# Nanobody replacements against ferrous iron transport protein A

The target was ferrous iron transport protein A from Actinomycetota.

Target sequence: MGPRHGQGKHSAGRRNSEVVRLGDLKPGTTGTIQRLSCNRRLRRRLMNMGVVAGTPFEIERVAPLGDPVELKLKDFHLTLRNEEAGDIWVEVDDE

Starting nanobody: EVQLVESGGGLVQAGGSLRLSCVASGILENGEDWAWYRQPPGNERDWVATIFLSTKMIADSVKGRFTVSRDNAKNTLYLQMNSLEPEDTATYYCWDNDRKIWGQGTLVTVSS

Co-folded model of the target and the binder:
């Protein structure tokens, strides 16, 4: 519980923010949606399906050339082209 | 006027496959937000799959068994259904979300 354990490790992790592109992830990776920077129409459509900041996801499949990317969300599965997946930013789980 | 016409339904044994088609007529431009729904006997319509532009969305219940696709040259939406189960028995409907139009439906019956 002391400052040594929580202070150094905790501070370093937070300062290095682990926000990465969805399109760069490997199958089995889990995390949460951070930002949808895709075009406005797609962003709105995804938001209407419940994909917002904080939405948990799991990468299920990435085709051999990285396109398309398939991921599981709470209630459905989403298949994205690489350019769309590259416009979605996520925070990867430590676990 | 725009019409959606589904086809490809029928009677199939469990474990079998069917491919449904939905042809959009009277449209000068390809649809951008198309979906498949199904209505089991005595139940409400349930969402199955959507194609929105190049993005595909598919319900948990059919993931790995059903695949949605489109042919823009034919203005046709497809639903490939594999490993069919009796619980897949339903009338399947095509939905154009931009125009708010339903098709007439095609009946799929899966026998055990």

All structures and binding changes described here were computed, not measured.

## Asp33 to Leu

The prediction for Asp33 to Leu in CDR1 was that binding fell sharply from the starting design, the first template. Asp33 had lain against the target's Arg45 and formed a salt bridge with it. The variant had no reliable pose, plausibly because leucine offers nothing to offset arginine's positive charge. The template stayed unchanged.

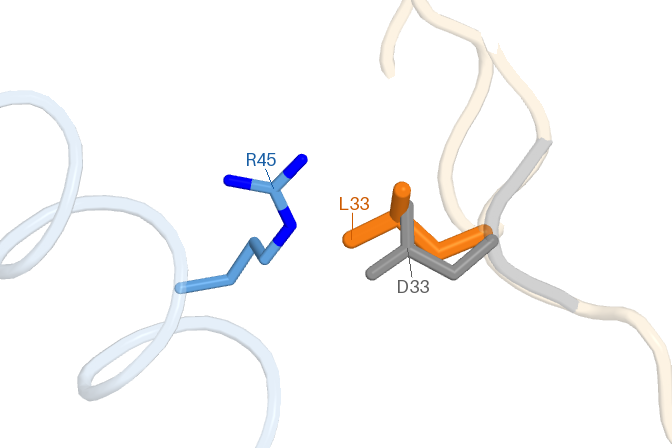
Asp33 to Leu, overlaid on the template's pose, with the old side chain in gray, the new in orange and the target's Arg45 in blue. Throughout, dashed lines are the polar contacts of just the one model drawn; a bond that most other predictions lack is treated as absent in the text.

## Asp98 to Gln

For the binder carrying Asp98 to Gln in CDR3, predicted association was strongly disfavored relative to the template. Asp98 had formed a salt bridge with the target's Arg41, which neutral glutamine cannot replace. That probably explained why no convincing complex emerged, and Asp98 was retained.

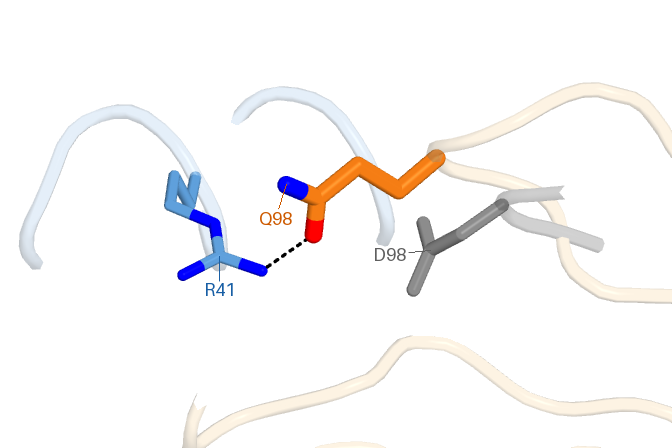
Asp98 to Gln, with the target's Arg41.

## Ala59 to Leu

Next to the template, the Ala59 to Leu variant was predicted to bind better. In CDR2, alanine had grazed the target's His77, whereas leucine brushed its Asp75 and Phe76, and the binder's neighboring Asp60 gained packing against His77. The larger side chain may have helped settle this stretch. This design became the template.

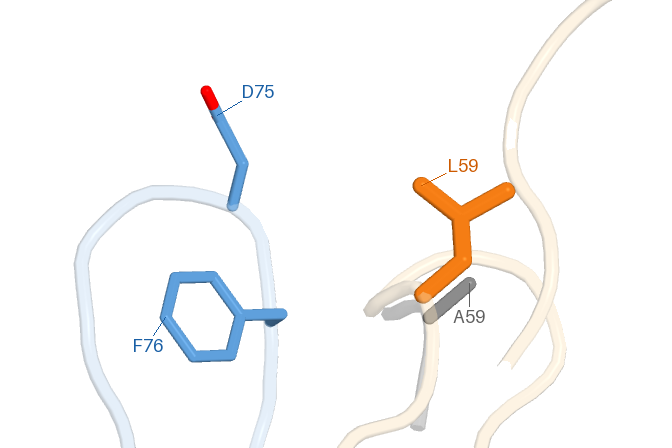
Ala59 to Leu, near the target's Asp75 and Phe76.

## Asp33 to Thr and Lys56 to Thr

The short version for Asp33 to Thr with Lys56 to Thr was far worse expected binding. The binder could not be placed reliably, and neither replacement was kept. Lys56 in CDR2 had hydrogen-bonded to the target's Thr79 through its backbone, as threonine also could, so the charge lost at position 33 was the likelier cause, though it was not isolated.

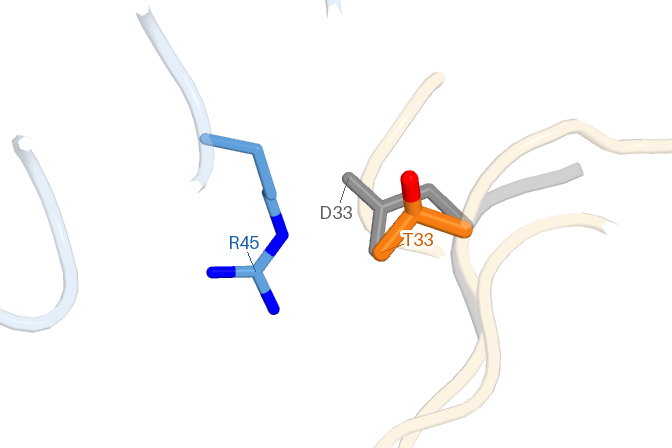
Asp33 to Thr, overlaid on the template's pose beside the target's Arg45.

## Asp33 to Asn, Phe52 to Ile and Lys56 to Thr

The computed call for these three replacements was that binding dropped steeply. Phe52 in CDR2 had rested against the target's Arg41, Leu42 and Arg45. Isoleucine lacks that broad ring, and asparagine keeps aspartate's shape without its charge. Either loss could have mattered, but there was no dependable pose to examine, and the design was dropped.

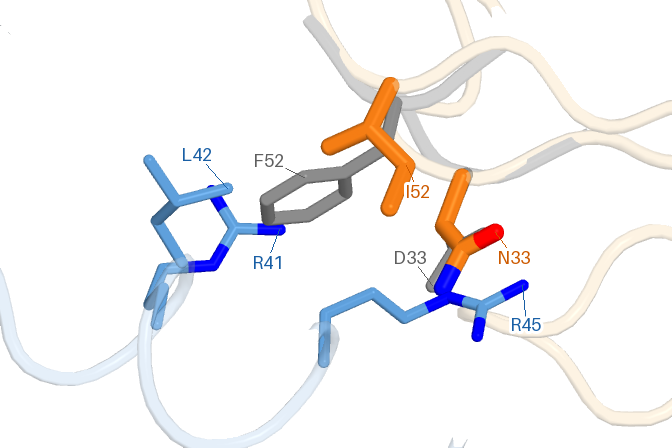
Phe52 to Ile and Asp33 to Asn, overlaid on the template's pose with the target's Arg41, Leu42 and Arg45.

## Asp33 to Asn and Leu53 to Gly

With Asp33 to Asn and Leu53 to Gly, modelled association was heavily disfavored, so the template stood. Leu53 had only skimmed the target's Arg41, but glycine may have loosened CDR2 while asparagine removed the charge facing the target's Arg45. The pose was too uncertain to support either explanation.

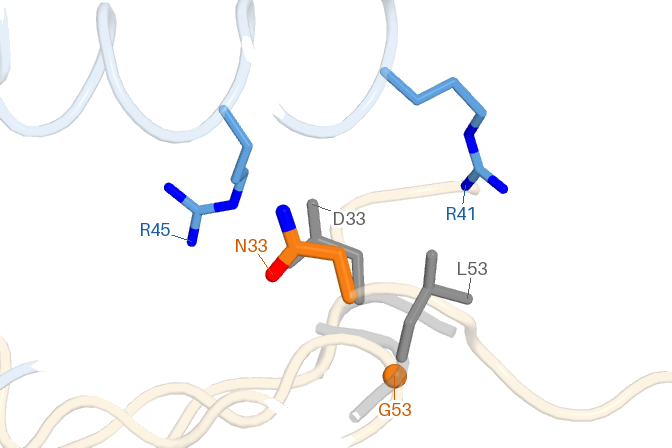
Asp33 to Asn and Leu53 to Gly, overlaid on the template's pose with the target's Arg41 and Arg45.

## Asp33 to Asn and Lys56 to Tyr

Compared with the template, the variant with Asp33 to Asn and Lys56 to Tyr was predicted to bind far worse and was set aside. Without a trustworthy pose, it was unclear whether tyrosine kept the backbone bond to the target's Thr79. The missing acid at binder position 33 was again a suspect.

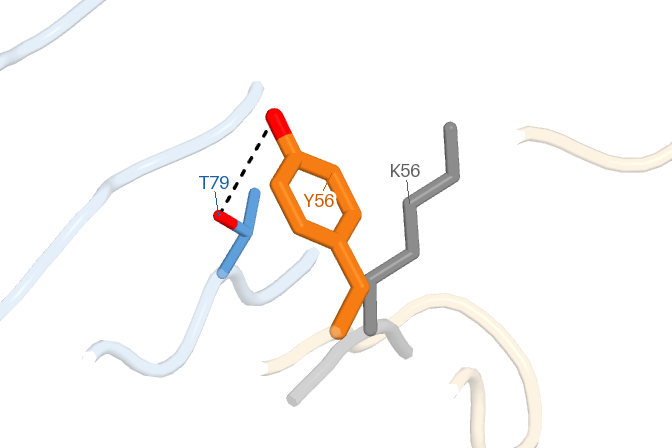
Lys56 to Tyr, with the target's Thr79.

## Phe52 to Tyr and Leu59 to Ile

In short, Phe52 to Tyr with Leu59 to Ile gave worse predicted binding. Tyrosine added a hydrogen bond to the target's Asn39 and stayed against Arg41 and Leu42, but both it and the binder's Asp33 lost their packing with Arg45. The binder's Thr50 and Met57 met that arginine instead, and Met57 also reached the target's Leu46.

Isoleucine kept leucine's light contacts. The rearrangement around Arg45 may have cost more than the new bond gave, although the two replacements were not separated. Neither was carried forward.

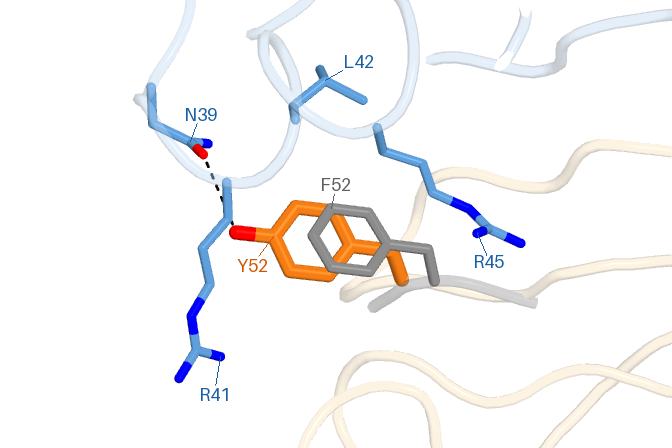
Phe52 to Tyr, among the target's Asn39, Arg41, Leu42 and Arg45.

## Leu59 to Ser

The call for Leu59 to Ser was that predicted binding went down. Serine lightly touched the target's Asp75, Phe76 and His77. The binder's Thr55 gained packing with the target's Leu78, but Asp60 lost the packing against His77 that had arrived with leucine. This suggested an indirect, supporting role for Leu59, which stayed.

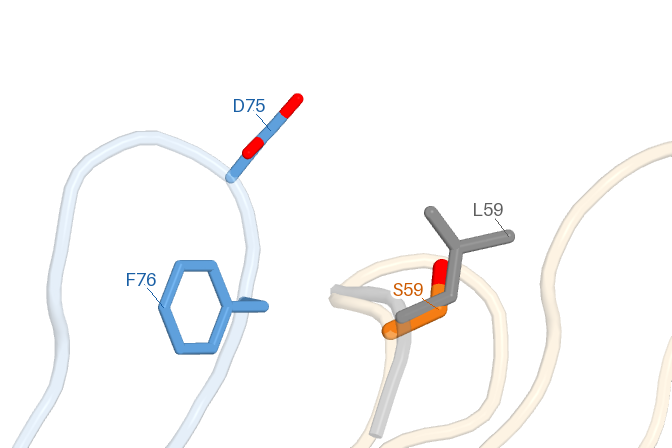
Leu59 to Ser, near the target's Asp75 and Phe76.

## Thr55 to Ala

For the binder carrying Thr55 to Ala in CDR2, computed association was favored over the template. Threonine had pressed against the target's Leu42 and Leu80 and hydrogen-bonded to Glu84. Alanine made only glancing contact with these and with the target's Leu78 and Thr79. The contacts did not explain the gain, though a small nonpolar group may have fitted more easily among the leucines. This design became the template.

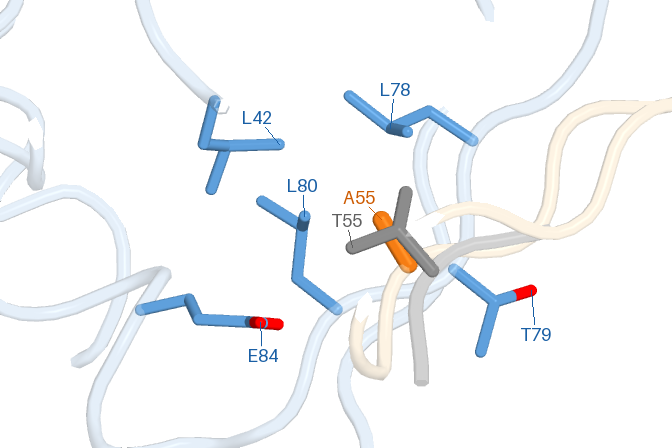
Thr55 to Ala, with the target's Leu42, Leu78, Thr79, Leu80 and Glu84.

## Lys56 to Arg

Next to the template, the Lys56 to Arg variant was predicted to bind about equally well. Both residues made the same backbone-to-backbone hydrogen bond with the target's Thr79, so exchanging one long, positive side chain for another apparently mattered little. Lys56 remained.

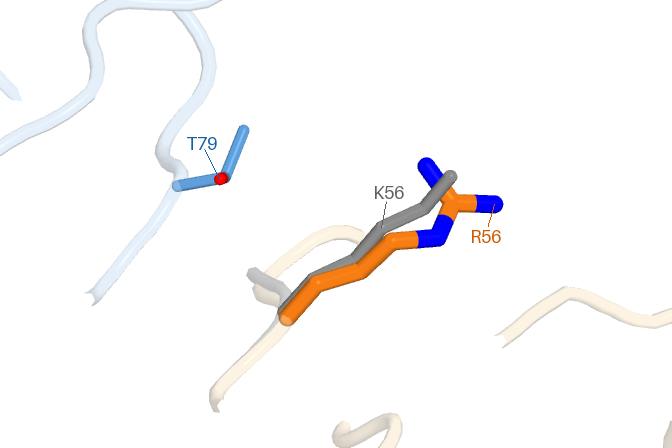
Lys56 to Arg, beside the target's Thr79.

## Asp33 to Ser and Ile58 to Leu

The short version for Asp33 to Ser with Ile58 to Leu was much weaker expected binding, and both were discarded. No credible pose was found. Ile58 in CDR2 had bonded to the target's His77 through the backbone, which leucine could in principle preserve, whereas serine could not supply a salt bridge to the target's Arg45.

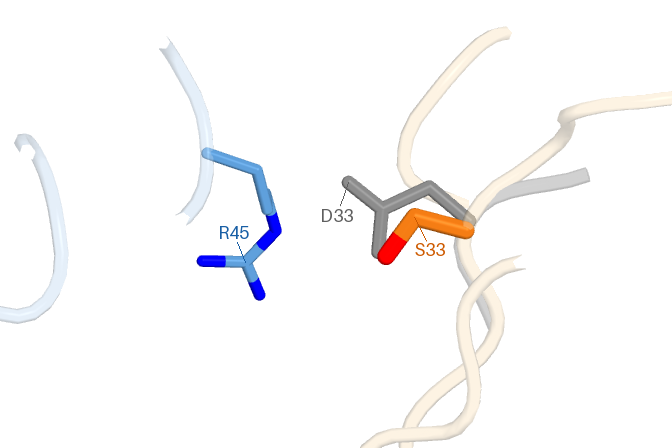
Asp33 to Ser, overlaid on the template's pose beside the target's Arg45.

## Phe52 to Trp, Ala55 to Val and Asp98 to Asn

For this trio, the prediction was that binding went far down. Tryptophan kept contact with the target's Arg41 and Leu42, but neither it nor the binder's Asp33 still lay against Arg45. Asn98 made a hydrogen bond to Arg41 in place of the salt bridge.

Valine settled against the target's Leu80, and the binder's Leu53 and Ser54 gained contacts with its Glu84. These gains seemingly could not offset the poorer hold on both arginines, though no single replacement could be blamed. The template was kept.

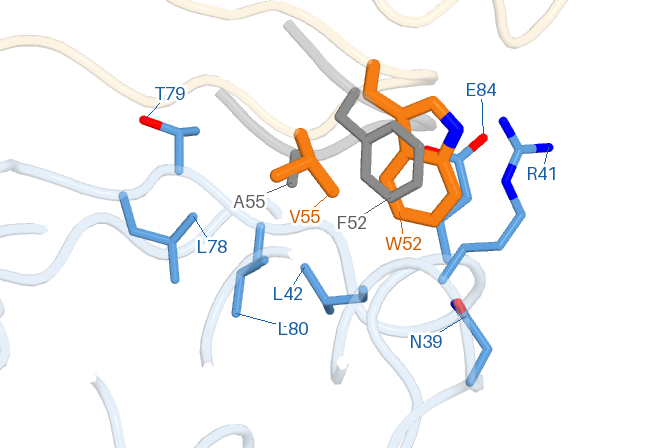
Phe52 to Trp and Ala55 to Val, with target residues including Arg41, Leu42, Leu80 and Glu84.

## Gly31 to Leu and Leu53 to Ile

With Gly31 to Leu and Leu53 to Ile, modelled association was favored over the template. Position 31 in CDR1 had no lasting target contact before or after. Leu53 had grazed the target's Asn39 and Arg41, and isoleucine grazed only Arg41. These contacts left the improvement unexplained, although both replacements could have restricted loop motion. Both entered the template.

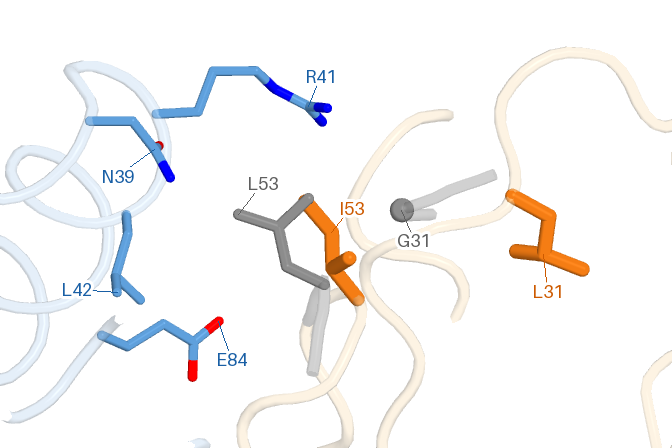
Leu53 to Ile and Gly31 to Leu, with the target's Asn39, Arg41, Leu42 and Glu84.

## Asp33 to Gln

Against the template, the Asp33 to Gln variant was predicted to bind far worse and was not kept. The salt bridge to the target's Arg45 vanished, and glutamine found no stable partner. The pose shifted, costing the binder's Ser54 its hydrogen bond to the target's Glu84, and Met57 its packing with the target's Leu78. The negative charge thus appeared to help position the whole binder.

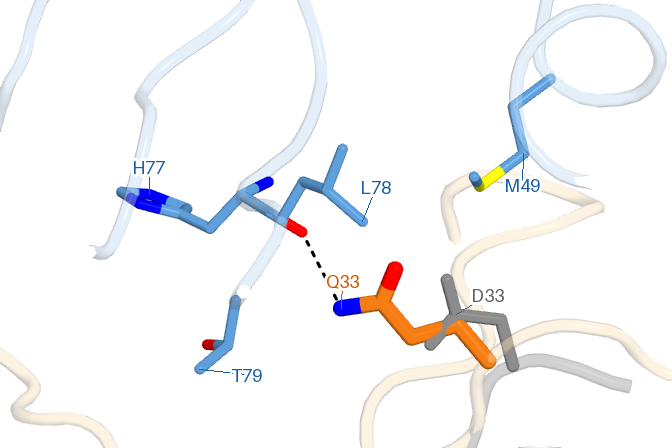
Asp33 to Gln, with the old binder overlaid on the new pose and the target's Met49, His77, Leu78 and Thr79 drawn.

## Met57 to Trp

In brief, Met57 to Trp in CDR2 was expected to weaken binding. Methionine had nestled against the target's Met49, Phe76 and Leu78. Tryptophan kept these partners and added Arg45 and Leu46, so lost contacts were not the explanation. Flexible methionine may have fitted this hydrophobic patch better than a bulky, rigid ring, and it was retained.

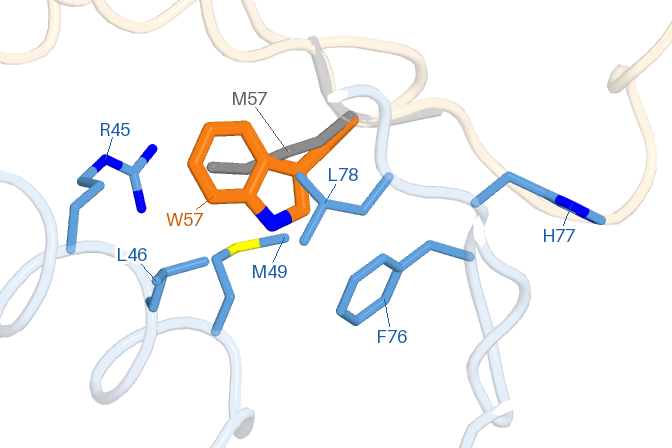
Met57 to Trp, among the target's Arg45, Leu46, Met49, Phe76, His77 and Leu78.

## Asn30 to Leu, Asp33 to Glu and Ser54 to Asn

The call for these three replacements was that predicted binding went up, and all were adopted. Ser54 in CDR2 had rested on the target's Arg81 and hydrogen-bonded to Glu84. Asparagine instead made a backbone-to-backbone bond with Arg81 and lay against Arg81, Glu83 and Glu84. Position 30 in CDR1 had no persistent target contact either way.

Glu33 lost the salt bridge and only brushed the target's Arg41 and Arg45, but it kept a negative charge near them, which may have sufficed. The binder's Glu32, Ala55 and Met57 gained packing with the target's Arg41, Leu42 and Arg45, respectively. No replacement could be credited alone.

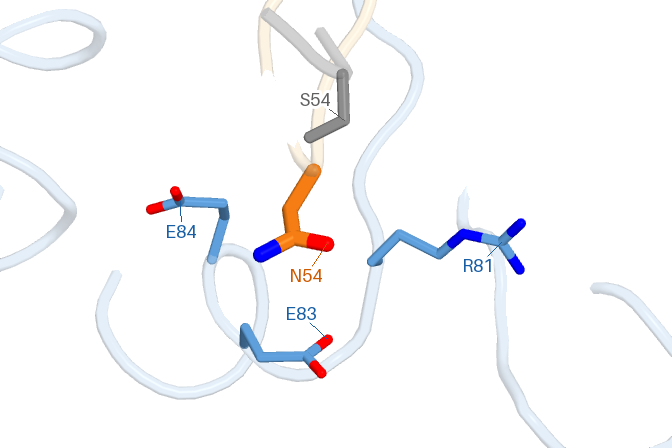
Ser54 to Asn, beside the target's Arg81, Glu83 and Glu84.

## The final design and what the target wanted

The last design was the best overall, with a confidently modelled interface and far better predicted binding than the start. It carried Leu30, Leu31, Glu33, Ile53, Asn54, Ala55 and Leu59.

Final sequence: EVQLVESGGGLVQAGGSLRLSCVASGILELLEEWAWYRQPPGNERDWVATIFINAKMILDSVKGRFTVSRDNAKNTLYLQMNSLEPEDTATYYCWDNDRKIWGQGTLVTVSS

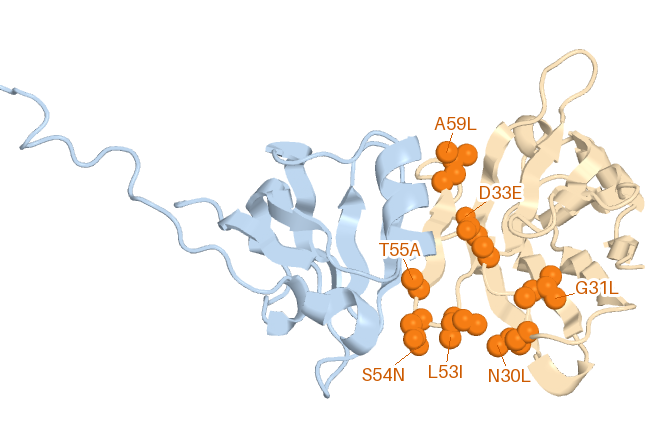
The final complex, with the target in pale blue, the binder in pale orange and side chains that differ from the start as orange spheres.

The predictions favored acidic residues at binder positions 32, 33 and 98, facing the target's helical Arg41 and Arg45. Hydrophobic packing came from Phe52 against those arginines and the target's Leu42, and from Trp47 and Met57 against its Met49 and Phe76. Alanine was preferred to threonine at binder position 55, and leucine to alanine or serine at 59.

Binder positions 54, 56, 58 and 60 bonded backbone to backbone with the target's Arg81, Thr79, His77 and Asp75, so they probably needed side chains compatible with that strand pairing. The framework's Lys63 added a salt bridge to the target's Glu60.

The predictions disfavored every design with a neutral residue at binder position 33 or 98, as well as tryptophan at 57. Designs replacing Phe52 also fared worse, although it was never changed alone.